# Reading an antibody interface on a DUF2200 protein, edit by edit

The surface covered here is a patch where helices meet loops. It mixes greasy side chains with acidic and polar ones, and one neighboring loop carries a lysine and a tyrosine. The target is a DUF2200 domain-containing protein from Lactobacillaceae, and the binder is an antibody Fv with a heavy chain (HC) and a light chain (LC). All structures and outcomes below are computed, by comparing how a prediction model rates each interface; none is measured.

Target sequence: MPKKDITQMYFNDIYPLYVKKVERKGHTQAEVDQIITWLTGYNQDSLRAILQNEITFEDFFNQAPKFNDQAKLITGTICGVKVENITDPLVQKIRYLDKLIDELAHNKQMAKILRH

Starting antibody: VH: QVQLQQSDAELVKPGASVKISCKASGYDLSNVFMHWVKQKPEQGLEWIGYILAGIGLTKYNEKFKGKATLTADKSSSTAYMQLNSLTSEDSAVYFCKMGVPFYWGQGTTLTVSS VL: DIVMTQSQKFMSTSLGNRVSVTCKASQNVGKKVAWFQQKPGQSPKTLIYSASIRFSGVPDRFTGSGSGTDFTLTINNVQSEDLAEYFCQQYYSYPLTFGGGTKLEIK

The two are predicted to dock like this:
């Protein structure tokens, strides 16, 4: 059965899974945070507050101080879907983050992960 | 050691507004949710909404949009709930409650009477 | 909205007994359930969060169990000060919702 709508999932439930995924491949929580701050404009203090609380992905991205316009350069498949083909802007933002974390877990260089 | 101290009971007339305060001591309010909860004897507990002062985020139960406004003053570690256009249906005890570490305020009784 | 149902509004027991208060969610809420105690004339106090984790200062005789849709608060060795109303609450999705409460009488 489908789980809870991904936009209504809590960011603080998923973030540890991102960290665990990259740590299995020798990467760090700091690198996960670097991707998040690049993508969303949150700083470390804001991210700390977000992680202590049940904030939905919807609110997380809608409250983002400055969502990175370079995210449009993110392409490729995650969860069986090409991110560039996703039409719902909020779902696309969530899958952008998923994609970048997956690239880190597959040892892509940070300089290439953070699009420019 | 965490305490949430709410403002005193209010007796107000229909149509008025009221602002209930909730002061946190022993904890930094800016990094955790402050929830507000309504309790009426026959209707139990209803979640009103939360505020996360550190990033300026609020969220409301749809039933209370337009009725309640949540604000906070980080420098005084105080959260506020304003209730507008009061009617007898707003008569209740109102609690503030921290999301983590799950402490409750003592409650503020609001009586709306003509 | 997720409905939290406490089917027993009243329960009666004797000192020293074991009592179980139940709560059923209208859909799977994982372990995102809390339990509160409200003594007459007082504000609620948190007993349990994450379905089974006791809040600081809560006596060991209070235990929580369950996952998904069925949750139980168990009070072992019931004491006179346990005269209260007990509420469950889900925080799996917004809006957050409470059970209707169970009033425990001690004879």
């Amino acid at each position: 059965m489908p789980k809870k709508d991904i936009t209504q999932m809590y960011f603080n439930d998923i973030y540890p899974l991102y960290v665990k995924k990259v740590e299995r491949k020798g990467h760090t929580q700091a690198e996960v945070d670097q991707i998040i701050t690049w993508l969303t404009g949150y700083n470390q203090d804001s991210l700390r507050a977000i992680l202590q609380n049940e904030i939905t992905f919807e609110d997380f991205f809608n409250q983002a101080p400055k969502f990175n316009d370079q995210a449009k350069l993110i392409t490729g498949t995650i969860c069986g879907v090409k991110v560039e083909n996703i039409t719902d802007p909020l779902v696309q933002k969530i899958r952008y983050l998923d994609k970048l974390i997956d690239e880190l877990a597959h040892n892509k260089q940070m300089a290439k992960i953070l699009r420019h | 050691q965490v305490q949430l101290q709410q403002s005193d009971a209010e007796l107000v007339k229909p149509g008025a507004s009221v602002k209930i305060s909730c002061k946190a001591s022993g904890y930094d309010l800016s990094n955790v949710f402050m929830h507000w909860v309504k309790q009426k004897p026959e209707q139990g507990l209803e979640w009103i909404g939360y505020i996360l002062a550190g990033i300026g985020l609020t969220k409301y139960n749809e039933k209370f949009k337009g009725k309640a406004t949540l604000t906070a003053d980080k420098s005084s570690s105080t959260a506020y709930m304003q209730l507008n256009s009061l009617t007898s249906e707003d008569s209740a005890v109102y609690f503030c409650k921290m999301g983590v570490p799950f402490y409750w305020g003592q409650g503020t009784t609001l009586t709306v009477s003509s | 909205d997720i409905v939290m149902t406490q089917s027993q509004k009243f329960m009666s027991t004797s000192l020293g007994n074991r009592v179980s208060v139940t709560c059923k969610a209208s859909q799977n809420v994982g372990k995102k359930v809390a339990w509160f105690q409200q003594k007459p004339g007082q504000s609620p106090k948190t007993l349990i969060y994450s379905a089974s984790i006791r809040f600081s200062g809560v006596p060991d005789r209070f235990t929580g169990s369950g996952s998904g849709t069925d949750f139980t608060l168990t009070i072992n060795n019931v004491q006179s000060e346990d005269l209260a109303e007990y509420f469950c609450q889900q925080y799996y999705s917004y809006p957050l919702t409470f059970g209707g409460g169970t009033k425990l009488e001690i004879k």

Residues are numbered sequentially along each chain as shown. HC reaches the helix residues D45, S46, A49, I50, D59 and Q63 and the loop residues N53 to I55. LC covers K4, Y10, D13 and T56, and also meets E54. Several numbers occur in both partners, so target residues are always labelled as such.

Each trial edits the parent sequence, meaning the best design so far. Edits are carried forward only when the result is predicted to be better; otherwise the next trial returns to the same parent sequence.

## 1. HC L57->V + LC Y92->E

HC L57, in CDR-H2, packs against target I55, D59 and Q63. LC Y92, in CDR-L3, packs on target K4, while its backbone hydrogen-bonds to target K4 and Y10.

The double edit is expected to be a far weaker binder, so the parent sequence stands. HC V57 keeps only the contact with target Q63. LC E92 retains the backbone bonds and adds a salt bridge to target K4. The smaller valine probably gives up useful greasy contact, but the two edits came together and their effects cannot be separated.

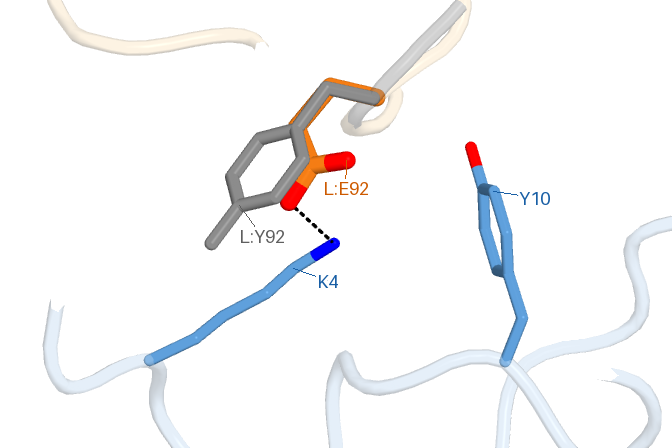
LC Y92->E, with the old side chain in gray, the new one in orange and target K4 and Y10 in blue. These views use one predicted model apiece and draw its polar contacts as dashes; a bond that most other predictions lack is treated as absent in the text.

## 2. LC Y92->H + LC S93->A

The same LC Y92 is edited again, now with its neighbor S93, whose backbone hydrogen-bonds to target Y10.

This pair is a poorer predicted binder, and neither edit is kept. LC H92 still packs on target K4 but loses its backbone bond to that residue, while LC A93 keeps its own bond to target Y10. The lost backbone bond may contribute, though the pairing leaves the cause open.

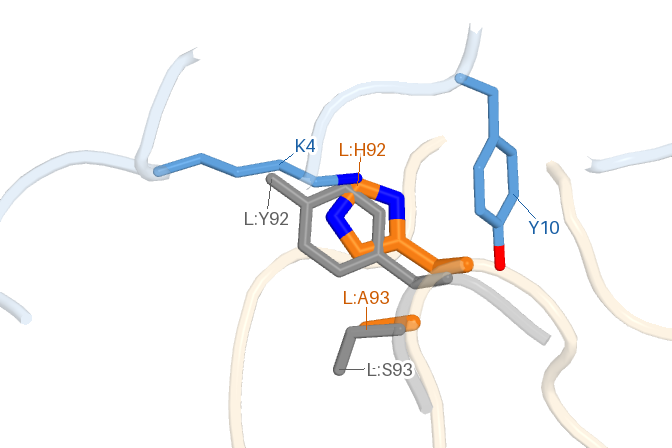
LC Y92->H and S93->A beside target K4 and Y10.

## 3. HC G54->E

HC G54 sits in CDR-H2 and, having no side chain, makes no steady contact with the target. Glutamate brings both length and negative charge to a spot near target D45.

The edit is predicted to improve binding, and HC E54 joins the parent sequence. It packs on target D45 and A49, even though it places like charge close to D45. Nearby, HC I55 now also packs on target Q63, and the backbone of HC G56 hydrogen-bonds to Q63. The added contact probably outweighs the unfavorable charge.

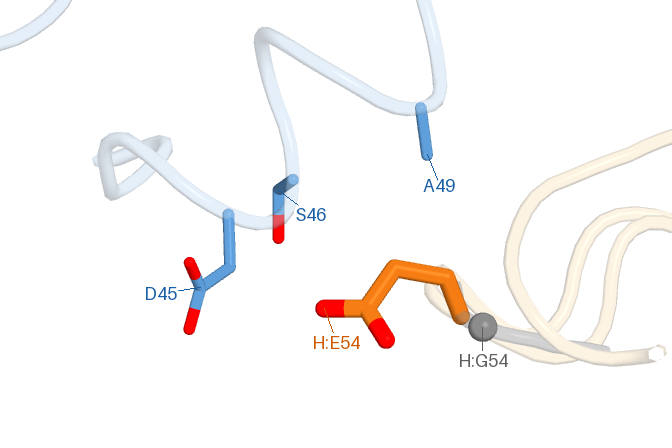
HC G54->E near target D45, S46 and A49.

## 4. HC Y27->F + LC L96->Y

HC Y27, in CDR-H1, only grazes target Q52. LC L96, in CDR-L3, has no steady target contact. One edit removes a hydroxyl; the other swaps an aliphatic side chain for a larger aromatic one.

Together they are predicted to impair binding severely, and the parent sequence is unchanged. The model settles on no reliable placement for either new side chain, so the contacts do not explain the drop or show which edit matters.

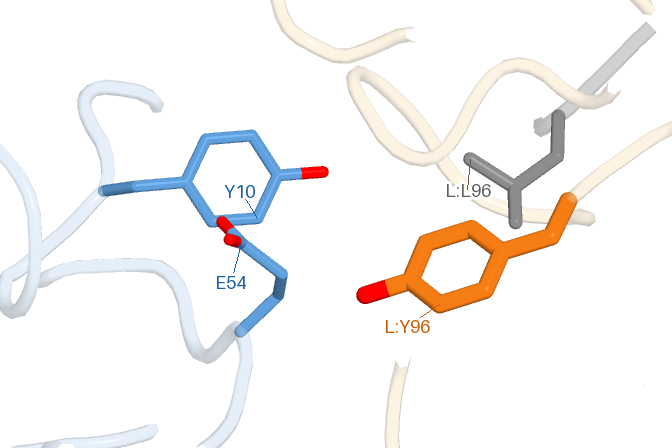
LC L96->Y, with target Y10 and E54 drawn.

## 5. HC N31->W + HC K59->G

HC N31, in CDR-H1, offers a backbone hydrogen bond to target N53. HC K59, in CDR-H2, forms a salt bridge with target D59.

The result is a far poorer predicted binder, and both edits are dropped. HC W31 gains packing on target D45, R48 and A49 and keeps its backbone bond, whereas HC G59 touches nothing steadily. The contacts from HC I55 and G56 to target Q63 also disappear. Losing the lysine's charge opposite an aspartate is a likely factor, but this trial does not isolate it.

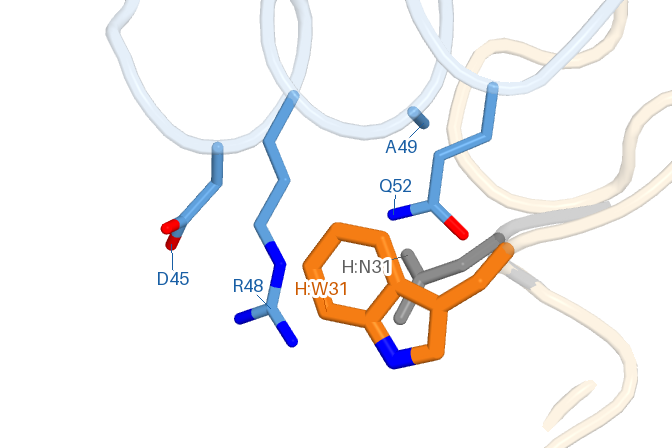
HC N31->W among target D45, R48, A49 and Q52.

## 6. LC Q27->I

LC Q27, in CDR-L1, has no steady contact with the target. The edit replaces a polar side chain with a greasy one.

Predicted binding is essentially unchanged, so the parent sequence keeps its glutamine. LC I27 makes no steady contact either, which fits the flat result.

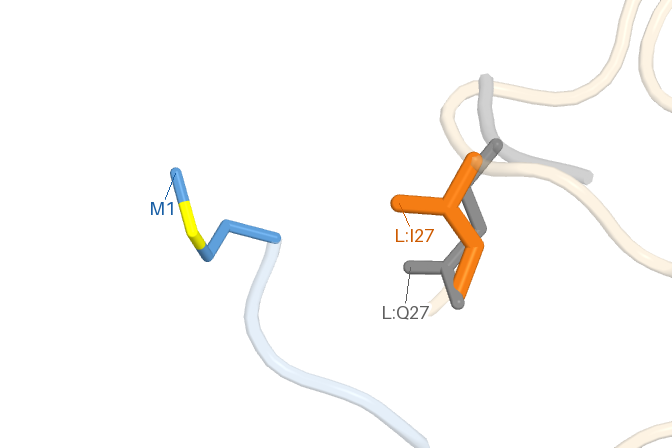
LC Q27->I, with target M1 drawn.

## 7. HC I55->Q

HC I55, in CDR-H2, packs on target S46, I50 and Q63, and its backbone hydrogen-bonds to Q63. Glutamine is similar in length but polar.

This single edit is expected to make a much weaker binder, and it is not kept. HC Q55 packs on target Y42 and S46 and hydrogen-bonds to S46, but contact with target I50 and Q63 is gone. HC L57 also loses its packing on target D59. One new polar bond probably does not repay the lost greasy contact.

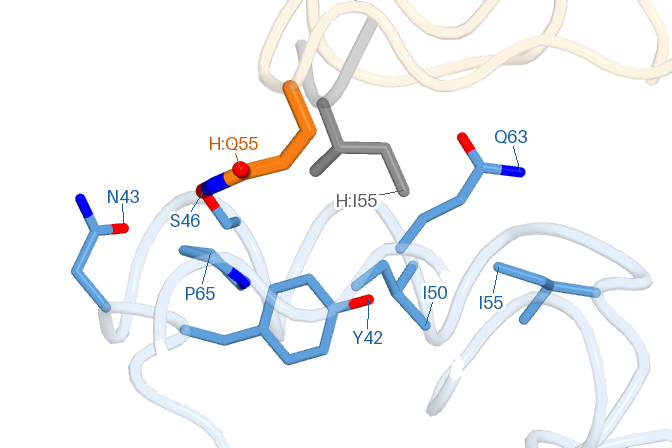
HC I55->Q, with target Y42, S46, I50 and Q63 among the residues drawn.

## 8. HC V32->Y + HC F33->T

Both positions are in CDR-H1. HC V32 just brushes target Q52 and N53. HC F33 packs on target N53, E54 and I55, and its backbone hydrogen-bonds to N53. One edit adds an aromatic ring while the other removes one.

The pair is a better predicted binder, and both edits enter the parent sequence. HC Y32 packs on target Q52. HC T33 keeps the backbone bond to target N53 and adds a side-chain hydrogen bond to it. HC Y50 and L52 now pack on target I55, and HC E54 hydrogen-bonds to the backbone of target S46. A small polar residue plausibly suits the asparagine, but credit cannot be divided between the edits.

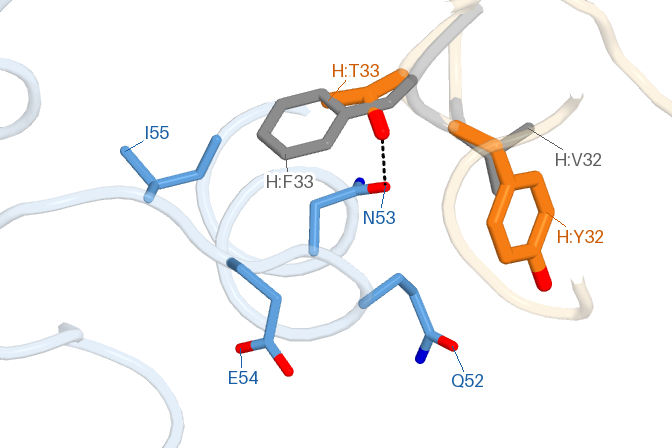
HC V32->Y and F33->T near target Q52, N53, E54 and I55.

## 9. HC L57->F + LC Y94->R

HC L57 packs on target I55, D59 and Q63. LC Y94, in CDR-L3, packs on target Y10 and T56 and hydrogen-bonds to the backbone of target E54.

The double edit is predicted to weaken binding greatly, leaving the parent sequence as it was. HC F57 touches the same three target residues as leucine did. LC R94 gives up all the tyrosine's contacts for a salt bridge to target D59, and HC E54 loses its contacts with target S46. The lost tyrosine contacts are a plausible cause, but the phenylalanine cannot be cleared.

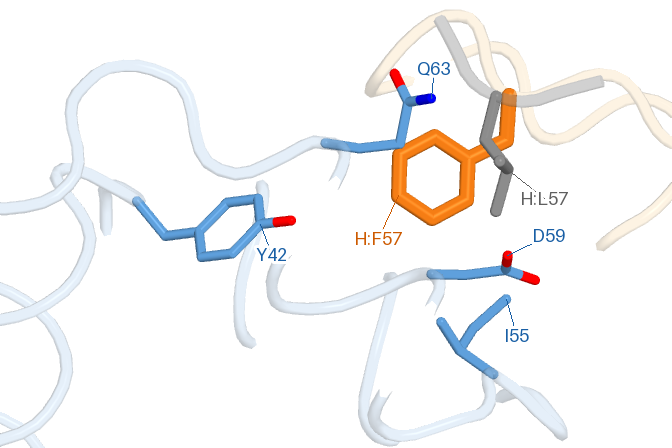
HC L57->F against target Y42, I55, D59 and Q63.

## 10. HC N31->E

HC N31 still contributes its backbone hydrogen bond to target N53. The edit puts a negative charge within reach of target R48.

No clear change in binding is predicted, and the asparagine stays. HC E31 keeps the backbone bond and gains a salt bridge to target R48. That new pairing seems to be worth little here, perhaps because charges exposed to water gain little by meeting.

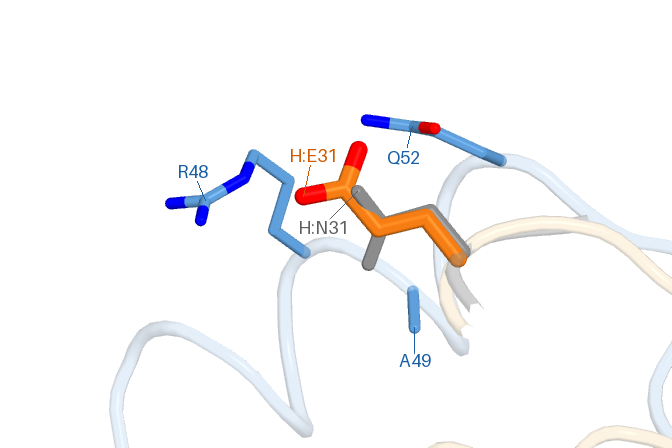
HC N31->E beside target R48, A49 and Q52.

## 11. HC N31->R

The same position now receives the opposite charge, again in place of an asparagine that bonds through its backbone to target N53.

The modelled binding is again about level with the parent sequence, which is retained. HC R31 keeps the backbone bond but sits close to target R48, a like charge, and HC E54 loses its bond to the backbone of target S46. Since either charge is tolerated, the side chain here probably matters less than the backbone bond they share.

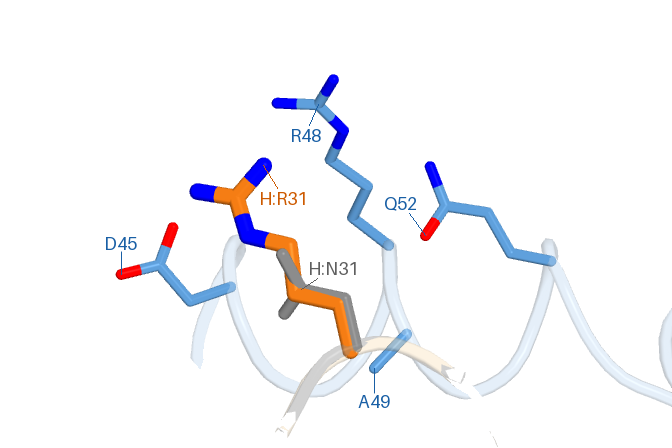
HC N31->R near target D45, R48, A49 and Q52.

## 12. LC Y91->R

LC Y91, in CDR-L3, packs on target E54, and its backbone hydrogen-bonds to target Y10. Arginine offers a positive charge to that glutamate.

The edit is expected to bind about as well as the parent sequence, and it is not adopted. LC R91 keeps both contacts and adds a salt bridge to target E54. The extra charge pairing may simply offset the loss of the aromatic ring.

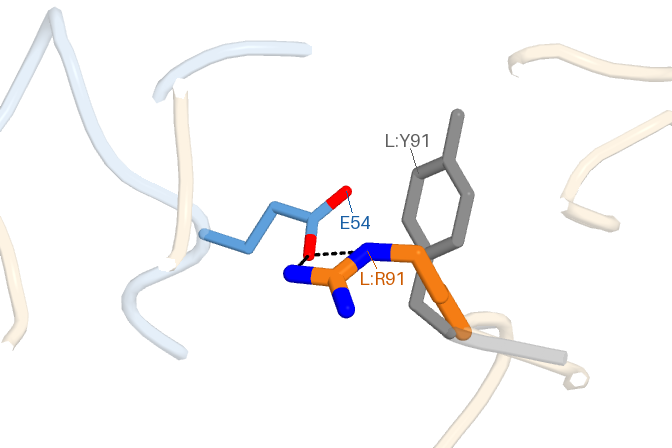
LC Y91->R facing target E54.

## 13. HC I55->T + LC L96->D

In the current parent sequence, HC I55 packs on target Y42, S46, I50 and Q63, with a backbone hydrogen bond to Q63. LC L96 barely meets target Y10.

The pair is a poorer predicted binder, so neither edit advances. HC T55 retains packing on target S46 and I50 but loses Y42 and both contacts with Q63. LC D96 has no steady contact, and HC E54 loses its contacts with target S46. Threonine's smaller, more polar side chain likely fills this spot less well, though the LC edit could also contribute.

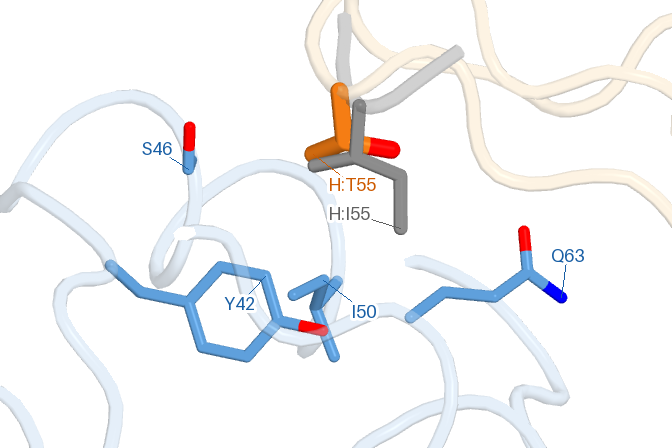
HC I55->T among target Y42, S46, I50 and Q63.

## 14. HC T33->W + LC N28->G

HC T33 packs on target N53 and hydrogen-bonds to it through both backbone and side chain. LC N28, in CDR-L1, barely reaches target M1.

This combination is predicted to impair binding severely, and the parent sequence remains. HC W33 still packs on target N53 but loses both hydrogen bonds. HC N31 loses its backbone bond to the same residue, and HC E54 loses its bonds to target S46. LC G28 makes the same faint contact as before. Tryptophan's bulk is the likelier problem, although the edits were not separated.

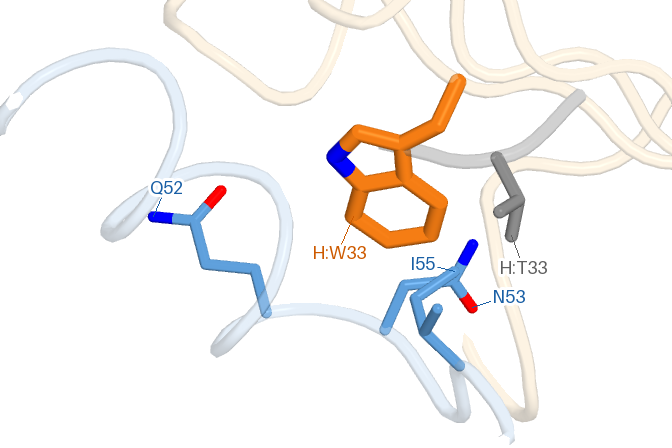
HC T33->W near target Q52, N53 and I55.

## 15. HC K59->G

HC K59 forms its salt bridge with target D59. Here the lysine is removed on its own.

The edit is expected to yield a far weaker binder, and the lysine is kept. HC G59 scarcely meets target D59. HC Y50 gains a hydrogen bond to that aspartate, but this evidently does not compensate. Loss of the opposite-charge pair is the likely reason, and it may also account for much of the drop in trial 5.

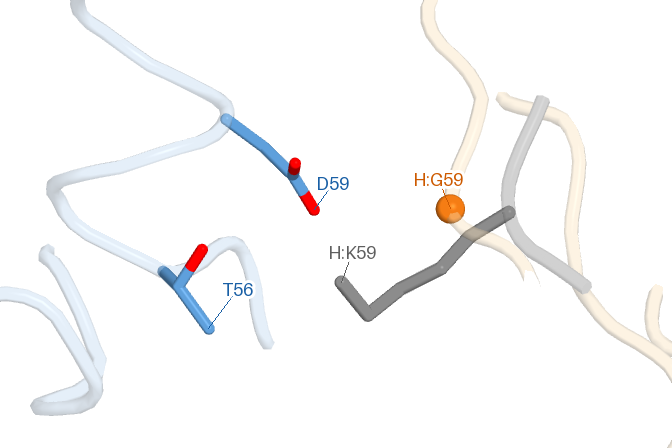
HC K59->G with target T56 and D59.

## 16. HC L52->T

HC L52, in CDR-H2, packs on target A49 and I55. Threonine is shorter and more polar.

Binding is predicted to suffer badly, so leucine stays in the parent sequence. HC T52 barely touches target I55 and no longer packs on A49. HC E54 loses its bonds to target S46, and HC I55 loses its backbone bond to Q63. The greasy target residues here probably need a greasy partner of leucine's size.

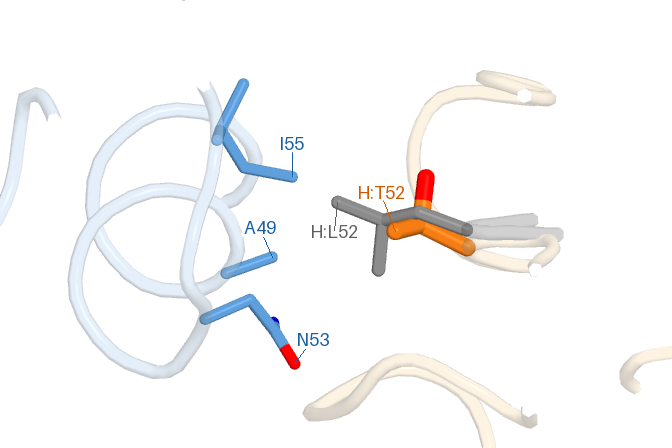
HC L52->T beside target A49, N53 and I55.

## 17. HC G56->S + LC Y92->F

The backbone of HC G56, in CDR-H2, hydrogen-bonds to target Q63. LC Y92 packs on target K4 and bonds through its backbone to target K4 and Y10.

The double edit is predicted to bind about equally well, and the parent sequence is kept. HC S56 preserves its backbone bond. LC F92 preserves both of its own and packs on target P2 as well as K4. Preserved contacts fit the level result, and the tyrosine's hydroxyl appears dispensable.

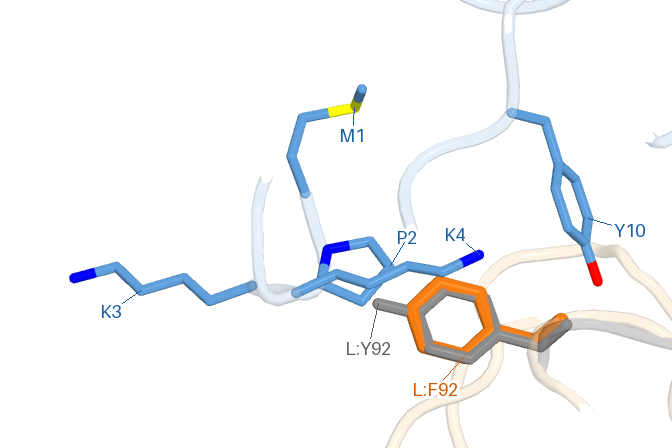
LC Y92->F, with target P2, K4 and Y10 among the residues drawn.

## 18. LC Y92->L

LC Y92, with the contacts just described, is now replaced by a greasy residue without a ring.

Predicted binding barely moves, and the tyrosine is retained. LC L92 packs on target P2 rather than K4 and keeps the backbone bonds to target K4 and Y10. With those bonds in place, an aromatic ring does not seem essential.

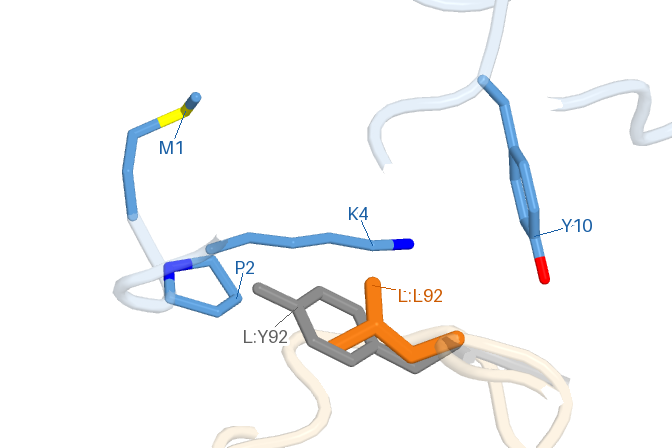
LC Y92->L near target M1, P2, K4 and Y10.

## The best design

The overall best is the parent sequence set in trial 8: the starting antibody with HC G54->E, V32->Y and F33->T. It is predicted to bind far better than the start.

Final antibody: VH: QVQLQQSDAELVKPGASVKISCKASGYDLSNYTMHWVKQKPEQGLEWIGYILAEIGLTKYNEKFKGKATLTADKSSSTAYMQLNSLTSEDSAVYFCKMGVPFYWGQGTTLTVSS VL: DIVMTQSQKFMSTSLGNRVSVTCKASQNVGKKVAWFQQKPGQSPKTLIYSASIRFSGVPDRFTGSGSGTDFTLTINNVQSEDLAEYFCQQYYSYPLTFGGGTKLEIK

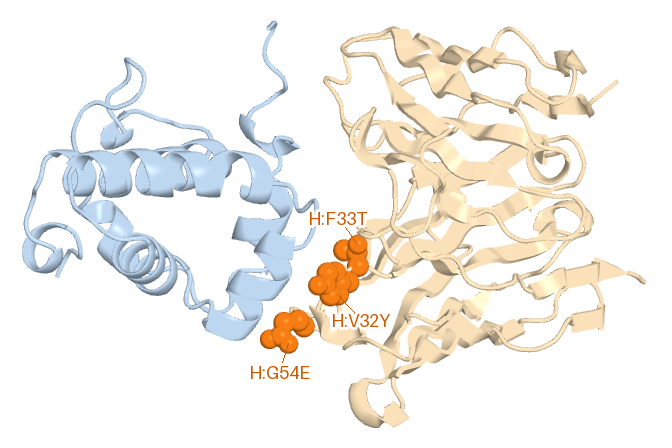
The whole final complex, with the target in pale blue, the binder in pale orange and the side chains that differ from the start as orange spheres.

## What this target wants from a binder

The predictions favor a CDR-H2 that is greasy where it meets target A49, I50 and I55. HC L52 and I55 are the clearest cases: a single polar edit at either is costly. HC L57 probably belongs with them, but it was edited only alongside LC changes. HC K59 should stay positive opposite target D59, since removing it alone is predicted to be very damaging. Glutamate at HC 54 is favored for its contacts with the helix, despite the nearby acid.

In CDR-H1, the predictions favor tyrosine at HC 32 together with a small polar residue at HC 33, facing target Q52 and N53. Tryptophan at HC 33 looks unwise, with the caveat that it was tried only with a second edit. HC 31 tolerates either charge.

On LC, position 92 accepts tyrosine, phenylalanine or leucine while its backbone holds target K4 and Y10; histidine and glutamate appeared only in weaker pairs. LC 91 accepts tyrosine or arginine. LC Y94 is best left alone, as its only replacement came with a large predicted loss, though not by itself. More broadly, new salt bridges at the rim brought no predicted gain, so preserving the greasy core and the HC K59 charge pair looks like the better priority.